Interviewer: How does a nanobody grip a surface crowded with positive charge and broken by hydrophobic patches? That is the problem on the ribonuclease P protein component from Aquificota.

The target sequence is: METLKGKEIKNILSQPLPKVKTKTFIAIFKGNNLGFPRFAFIVSKKLSKKAVERNRAKRLLKEAIRKEYQFFENLSFDIVFIGRKFILNSKLQDVLKDIETFLKTLREKDEKIFNKSD

The starting nanobody is: EVQLQASGGGLVQPGGSLRLSCAASGIISSIEEMSWYRQAPGKQREVVATIDNGGITEYQDSVEGRFTISRDMAKNTVYLQMNSLKPEDTAVYFCNADPRWGGDYNYWGQGTQVTVSS

In silico complex, binder last:
């Protein structure tokens, strides 16, 4: 799975880009024309000052994306995932449900991009 | 430069109700999300309810159906209506304002004690 770099992340966060809010995360996304996705995962200290909690939240996001990667692998999007407050008390299944919601929403908003064939 | 003042805590019997208030100095409409957190004795602080600038609400599973978060834009105030209170709802309740998704900073109010005991 390809990752975004710090400058690329800042660039995405500074733009008025489309967002999808779920209970456990917010996803900000931008077309990239690469034929594959790139990801970033942000869990801010404002959510928890405990590094162990932030690292667990980041692992949940990464694992959920890894498990569902087959639905992302051909998408031409740079996607920044931002952990929400509820992720600190969530299980992997909660995050997976929210990934499914994100994919459905992304498909509905950009149907033409998802269906690159005619 | 949002300052938050929480109030409305108290002692109540099981099954009772309380309404917490969080008055903000500053413009609540520039805040992407307002939240209530609670911290029980010996436990980690946890998010209870959130409301965003579009009025969308989300709740911790254990309080859904019993608690209602709301906001009054004219008074710069966020409320938590707590119904069907249980002893396990006993905690110090804090309000929180998040100005921007993915940012490094949010604002905290002082806590207000809620005690549910027979």
């Amino acid at each position: 799975m390809e990752t975004l770099k710090g400058k690329e992340i800042k660039n995405i966060l500074s733009q008025p880009l489309p967002k999808v809010k779920t209970k456990t995360f917010i996803a900000i996304f931008k077309g990239n024309n690469l034929g594959f996705p790139r990801f970033a995962f942000i869990v801010s200290k404002k959510l928890s000052k405990k590094a162990v909690e932030r690292n667990r939240a980041k692992r949940l996001l990464k694992e959920a994306i890894r498990k569902e990667y087959q639905f992302f692998e051909n998408l031409s999007f740079d996607i920044v995932f931002i952990g929400r407050k509820f992720i600190l008390n969530s299980k992997l299944q909660d995050v997976l449900k929210d990934i499914e919601t994100f994919l459905k929403t992304l498909r509905e908003k950009d149907e033409k991009i998802f269906n690159k064939s005619d | 430069e949002v300052q938050l003042q929480a109030s409305g805590g108290g002692l109540v019997q099981p099954g009772g109700s309380l309404r917490l208030s969080c008055a903000a100095s500053g413009i609540i409409s520039s805040i992407e999300e307002m939240s209530w957190y609670r911290q029980a004795p010996g436990k980690q602080r946890e998010v209870v309810a959130t409301i965003d600038n579009g009025g969308i609400t989300e709740y911790q599973d254990s309080v859904e159906g019993r608690f209602t978060i709301s906001r009054d834009m004219a008074k710069n105030t966020v409320y938590l209506q707590m119904n069907s209170l249980k002893p396990e709802d006993t905690a110090v309740y804090f309000c929180n304002a998040d100005p921007r998704w993915g940012g490094d900073y949010n604002y905290w109010g002082q806590g207000t004690q809620v005690t549910v005991s027979s």

Designer: All structures and binding outcomes here are computational estimates, not measurements. Numbering is sequential along each chain, not by an antibody scheme. Each trial mutates the template, meaning the best design so far.

Interviewer: Does D to Q at position 52 leave binding unchanged?

Designer: No, predicted binding drops sharply. In CDR2, D52 forms a salt bridge with target K21, and the variant has no reliable pose. Losing the negative charge probably explains it.

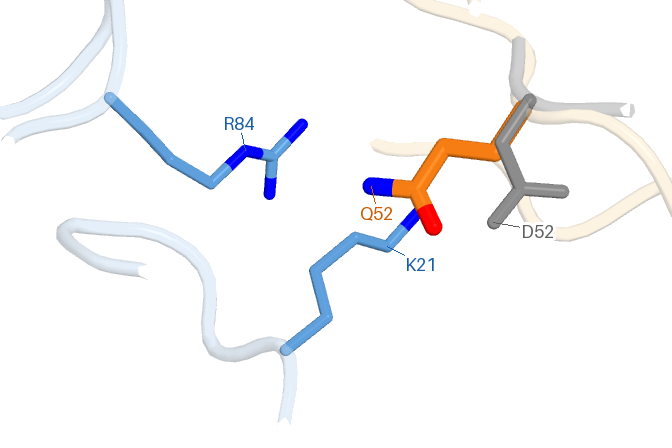
D to Q at 52, overlaid on the template's pose, with the old side chain gray, the new orange, and target K21 and R84 blue. In every panel, a dashed line is a polar contact in that particular model; the text goes by what most predictions agree on, which may be fewer bonds.

Interviewer: Imagine only Y to N at position 59 and G to V at position 102. How does affinity compare?

Designer: It is predicted to be far lower, and the pose is uncertain. Y59 in CDR2 makes a backbone hydrogen bond to target K23, while G102 in CDR3 grazes target K46 and I82. Valine may strain that loop, but either mutation could be responsible.

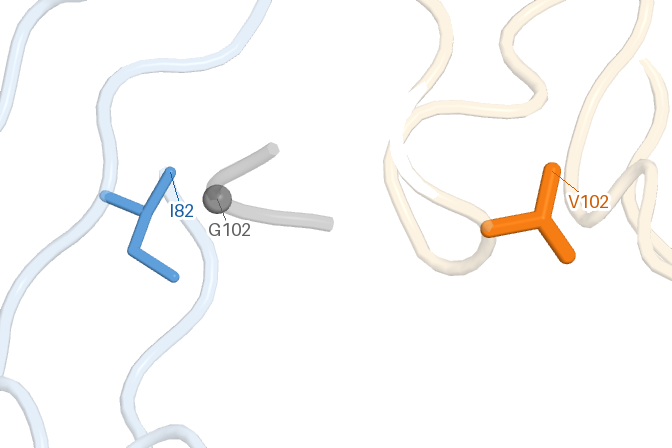
G to V at 102, overlaid on the template's pose near target I82.

Interviewer: With T to W at position 50 and W to I at position 101, is the complex more or less stable?

Designer: Less stable, by prediction, with no dependable pose. T50 in CDR2 hydrogen-bonds to target R84 and touches F86; W101 in CDR3 lies against target K19, K21 and I26. One mutation may crowd the interface while the other removes packing.

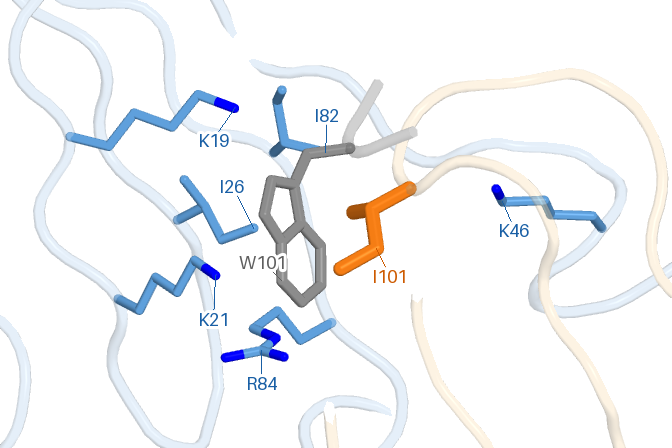
W to I at 101, near target K19, K21 and I26.

Interviewer: Do E to D at position 32 and Y to F at position 59 leave binding unchanged?

Designer: No, predicted binding rises, and both enter the template. The shorter CDR1 acid loses its bridge to target K19, F59 keeps the backbone bond to target K23, and binder R100 gains a hydrogen bond to the target's L13 backbone. These contacts do not clearly explain the gain.

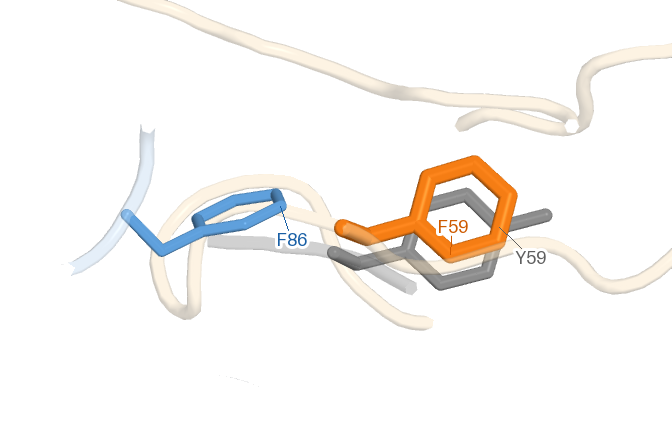
Y to F at 59, beside target F86.

Interviewer: Suppose the only difference is N to W at position 106. What happens to affinity?

Designer: Modelled affinity is much lower. N106 in CDR3 rests against target K46, and with tryptophan no convincing pose emerges. This template may not accommodate the ring.

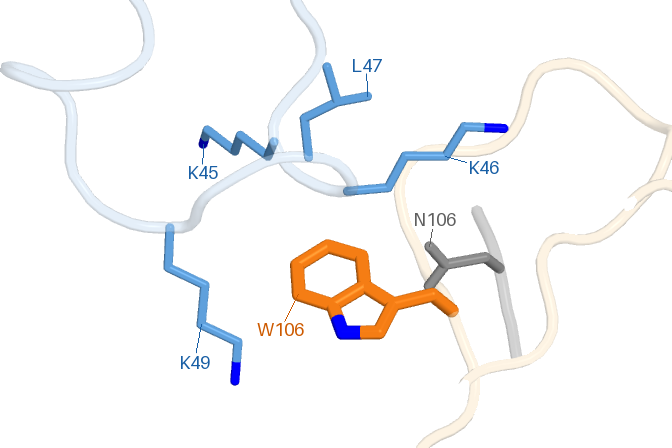
N to W at 106, near target K46 and L47.

Interviewer: Would E to N at position 58 make the complex more or less stable?

Designer: About equally stable in the prediction, so the template stays. This CDR2 residue loses its salt bridge to target R84 but still touches K23 and F86. Binder S35 gains a hydrogen bond to target K85, while binder R100 loses its bond to target L13. The bridge appears dispensable.

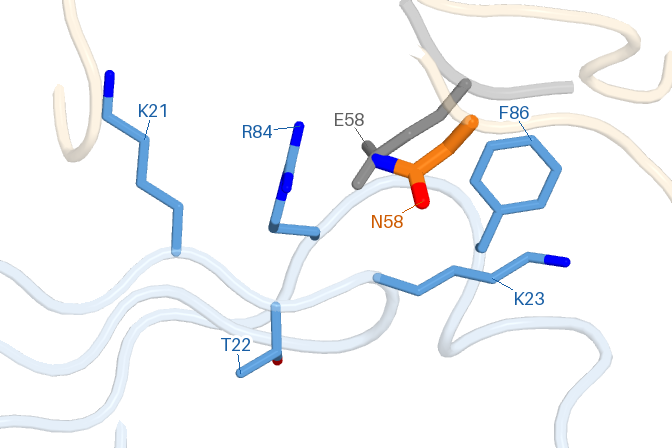
E to N at 58, near target K23, R84 and F86.

Interviewer: Is binding unchanged by N to F at position 96 with R to Y at position 100?

Designer: No, computed binding falls steeply, leaving the pose unresolved. In CDR3, N96 brushes target K85, and R100 hydrogen-bonds to target L13 and K46. Added bulk or a lost bond could be the cause.

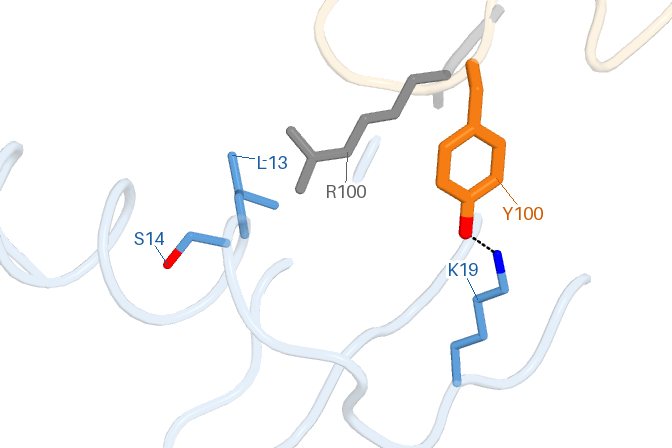
R to Y at 100, near target L13, S14 and K19.

Interviewer: Picture just F to W at position 59. How does affinity compare?

Designer: Predicted affinity is comparable, and F59 stays. The bond to target K23 persists, presumably because it uses the binder's backbone, which either aromatic residue supplies.

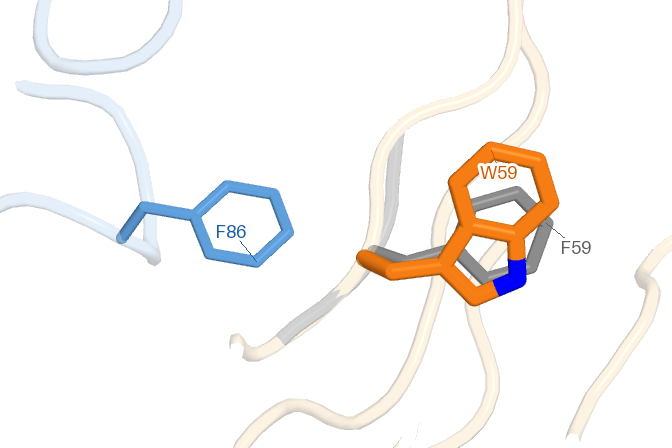
F to W at 59, beside target F86.

Interviewer: If S to T at position 35 and T to L at position 50 go in, what happens to stability?

Designer: The modelled complex is far less stable, with no trustworthy pose. S35 in CDR1 sits against target K85, and binder T50 against target F86. There may be little room for larger side chains.

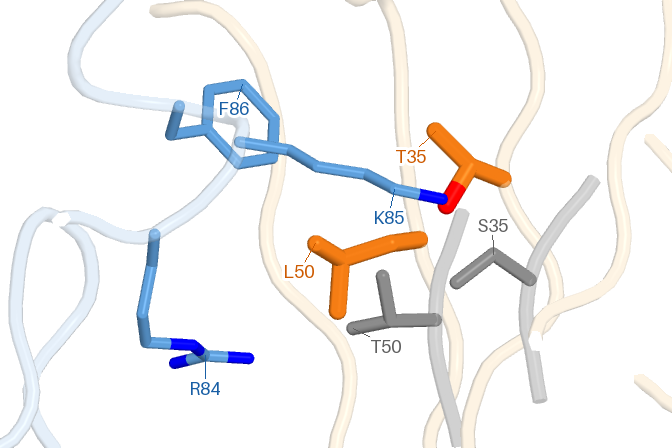
S to T at 35 and T to L at 50, near target R84, K85 and F86.

Interviewer: Does E to W at position 58 leave binding unchanged?

Designer: No, predicted binding improves, and W58 is carried forward. It trades the salt bridge for packing against target K21, K23, R84 and F86. Lysine and arginine have long hydrocarbon stems that suit a broad ring. That apparently outweighs losses elsewhere, including binder D98's bridge to target K85, and the approach of binder D61 to the like-charged target D94.

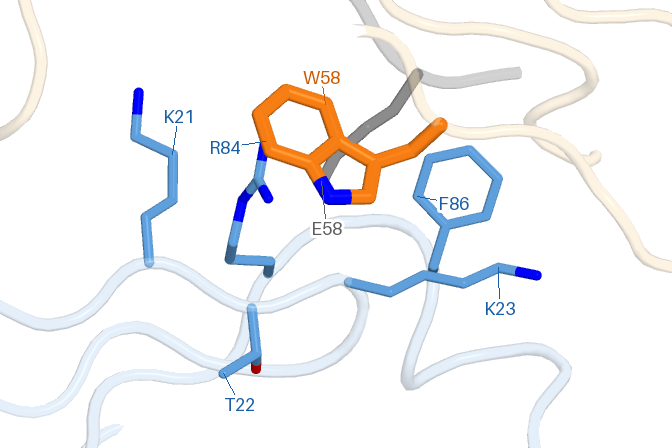
E to W at 58, near target K21, K23, R84 and F86.

Interviewer: Imagine W to E at position 58, D to R at position 98 and D to Q at position 104. Where does affinity land?

Designer: Far lower, by prediction, without a settled pose. The W58 ring is gone, and in CDR3 a positive residue replaces D98, which pairs with target K46. Binder D104 only skims that lysine. Repulsion and lost packing are both plausible.

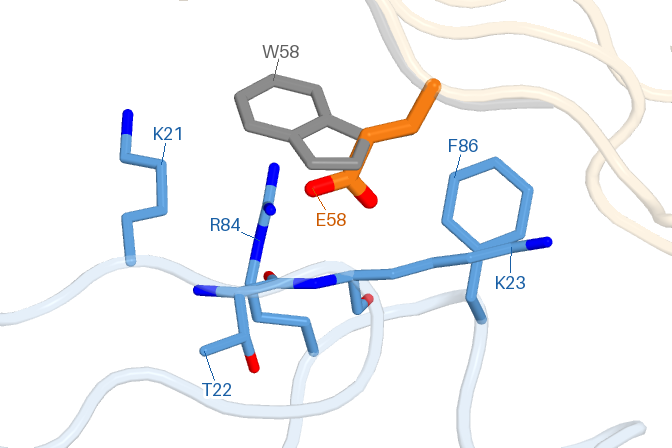
W to E at 58, overlaid on the template's pose near target K23, R84 and F86.

Interviewer: With W to K at position 58, is the complex more or less stable?

Designer: Much less stable in the model, and its pose is unreliable. Lysine probably sacrifices the ring's packing while bringing positive charge toward target K21, K23 and R84.

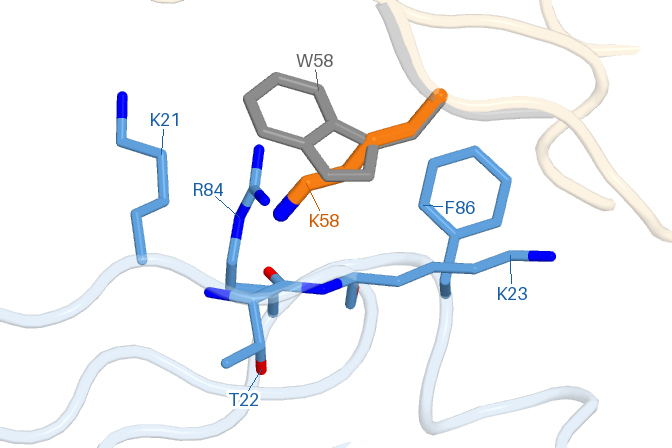
W to K at 58, overlaid on the template's pose near target K21, K23 and R84.

Interviewer: Do E to N at position 33, R to S at position 100 and D to Q at position 104 leave binding unchanged?

Designer: No, expected binding plunges, and no clear pose remains. E33 in CDR1 bridges to target K21, R84 and K85, whereas the other two hardly reach target K46. That makes E33 the suspect, though this trial cannot isolate it.

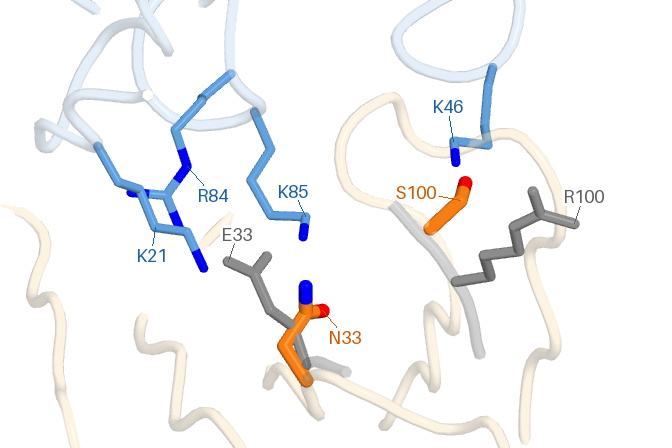
E to N at 33 and R to S at 100, overlaid on the template's pose near target K21, K46, R84 and K85.

Interviewer: Consider N to W at position 106 on the present template. How does affinity compare?

Designer: Predicted affinity is higher, and W106 is kept. Asparagine touches only target K46; tryptophan also reaches L47 and K85. Binder S35 and N53 gain hydrogen bonds to target K85 and K21, respectively. The background differs from the earlier, unfavorable trial only by W58, which may seat the binder so that this ring fits.

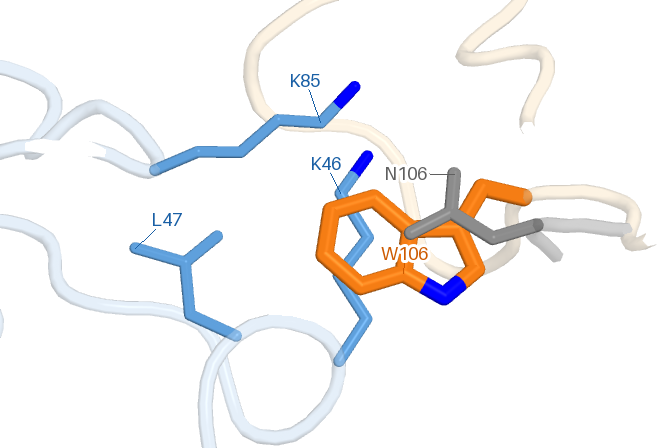
N to W at 106, near target K46, L47 and K85.

Interviewer: Add R to Y at position 100, G to S at position 103 and D to N at position 104. More stable or less?

Designer: More stable, as modelled, so all three join the template. Positions 100 and 103 keep their backbone bonds to target K46, S103 adds a side-chain hydrogen bond to it, and N104 stays peripheral. Y100 lacks arginine's bond to target L13, but binder W101 now packs there. The gain belongs to the set.

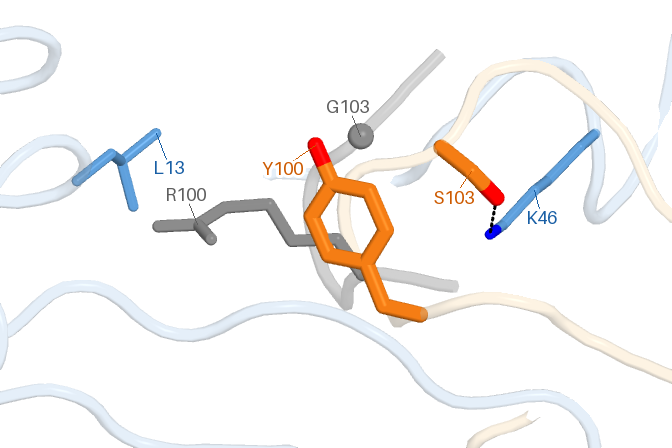
G to S at 103 and R to Y at 100, near target L13 and K46.

Interviewer: Do N to S at position 53 and G to D at position 54 leave binding unchanged?

Designer: Yes, predicted binding is about the same, and the template stands. Neither CDR2 position holds a steady target contact before or after, so the added acid seems to lack a partner.

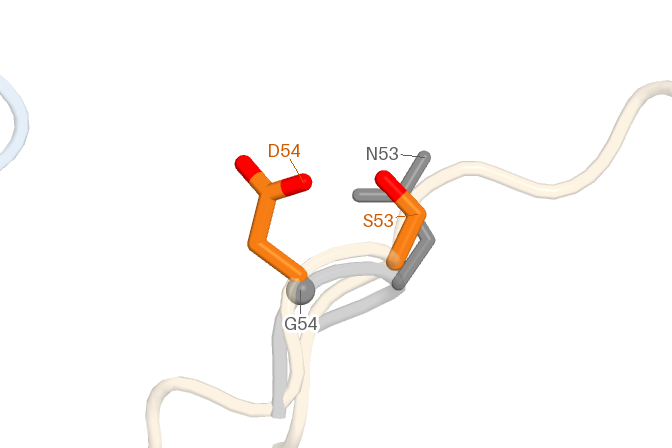
N to S at 53 and G to D at 54, with no target residue close enough to draw.

Interviewer: Imagine F to T at position 59 with W to Y at position 101. What of affinity?

Designer: Computed affinity is lower. T59 keeps the backbone bond to target K23. W101 covers target L13, I26, I28 and I82, but tyrosine retains only I26 of these and hydrogen-bonds to target K21, which loses its bridge to binder E33. Poorer hydrophobic coverage is a likely cause, although T59 may contribute.

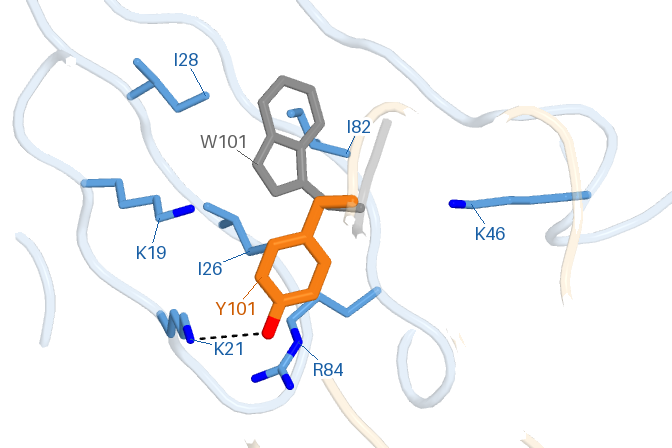
W to Y at 101, near target K21, I26, I28 and I82.

Interviewer: Would E to N at position 33 alone make the complex more or less stable?

Designer: Far less stable, by prediction, with no credible pose. E33 bridges to target K21 and R84, and a shorter, neutral amide presumably cannot substitute.

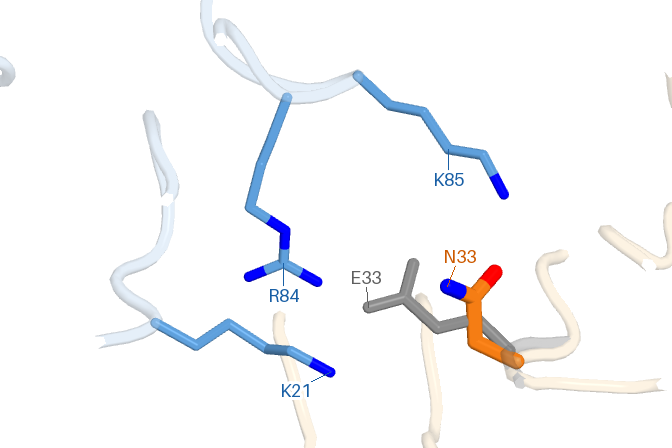
E to N at 33, overlaid on the template's pose near target K21, R84 and K85.

Interviewer: Which design comes out best?

Designer: The one carrying D32, W58, F59, Y100, S103, N104 and W106. It is predicted to bind far better than the start, with a confidently modelled interface.

Its sequence is: EVQLQASGGGLVQPGGSLRLSCAASGIISSIDEMSWYRQAPGKQREVVATIDNGGITWFQDSVEGRFTISRDMAKNTVYLQMNSLKPEDTAVYFCNADPYWGSNYWYWGQGTQVTVSS

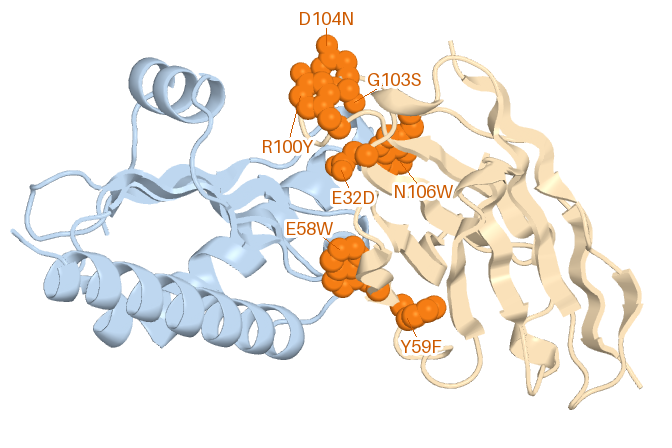
The final complex, with the target pale blue, the binder pale orange and the mutated side chains as orange spheres.

Interviewer: So what does this target want from a binder?

Designer: The predictions favor acids with definite partners: binder E33 at target K21 and R84, D52 at target K21, and probably D98 at target K46. They also favor broad rings: W58 across target K21, K23, R84 and F86, W101 on the target's hydrophobic patch around I26, and, once W58 is present, W106 against target K46, L47 and K85. Hydrogen bonds from CDR3 further hold target K46.

They disfavor neutralizing binder positions 33 or 52 and placing positive charge at 58. Less certainly, since those mutations come in combinations, they argue against enlarging 35, 50, 96 or 102, reversing the charge at 98, or shrinking 101.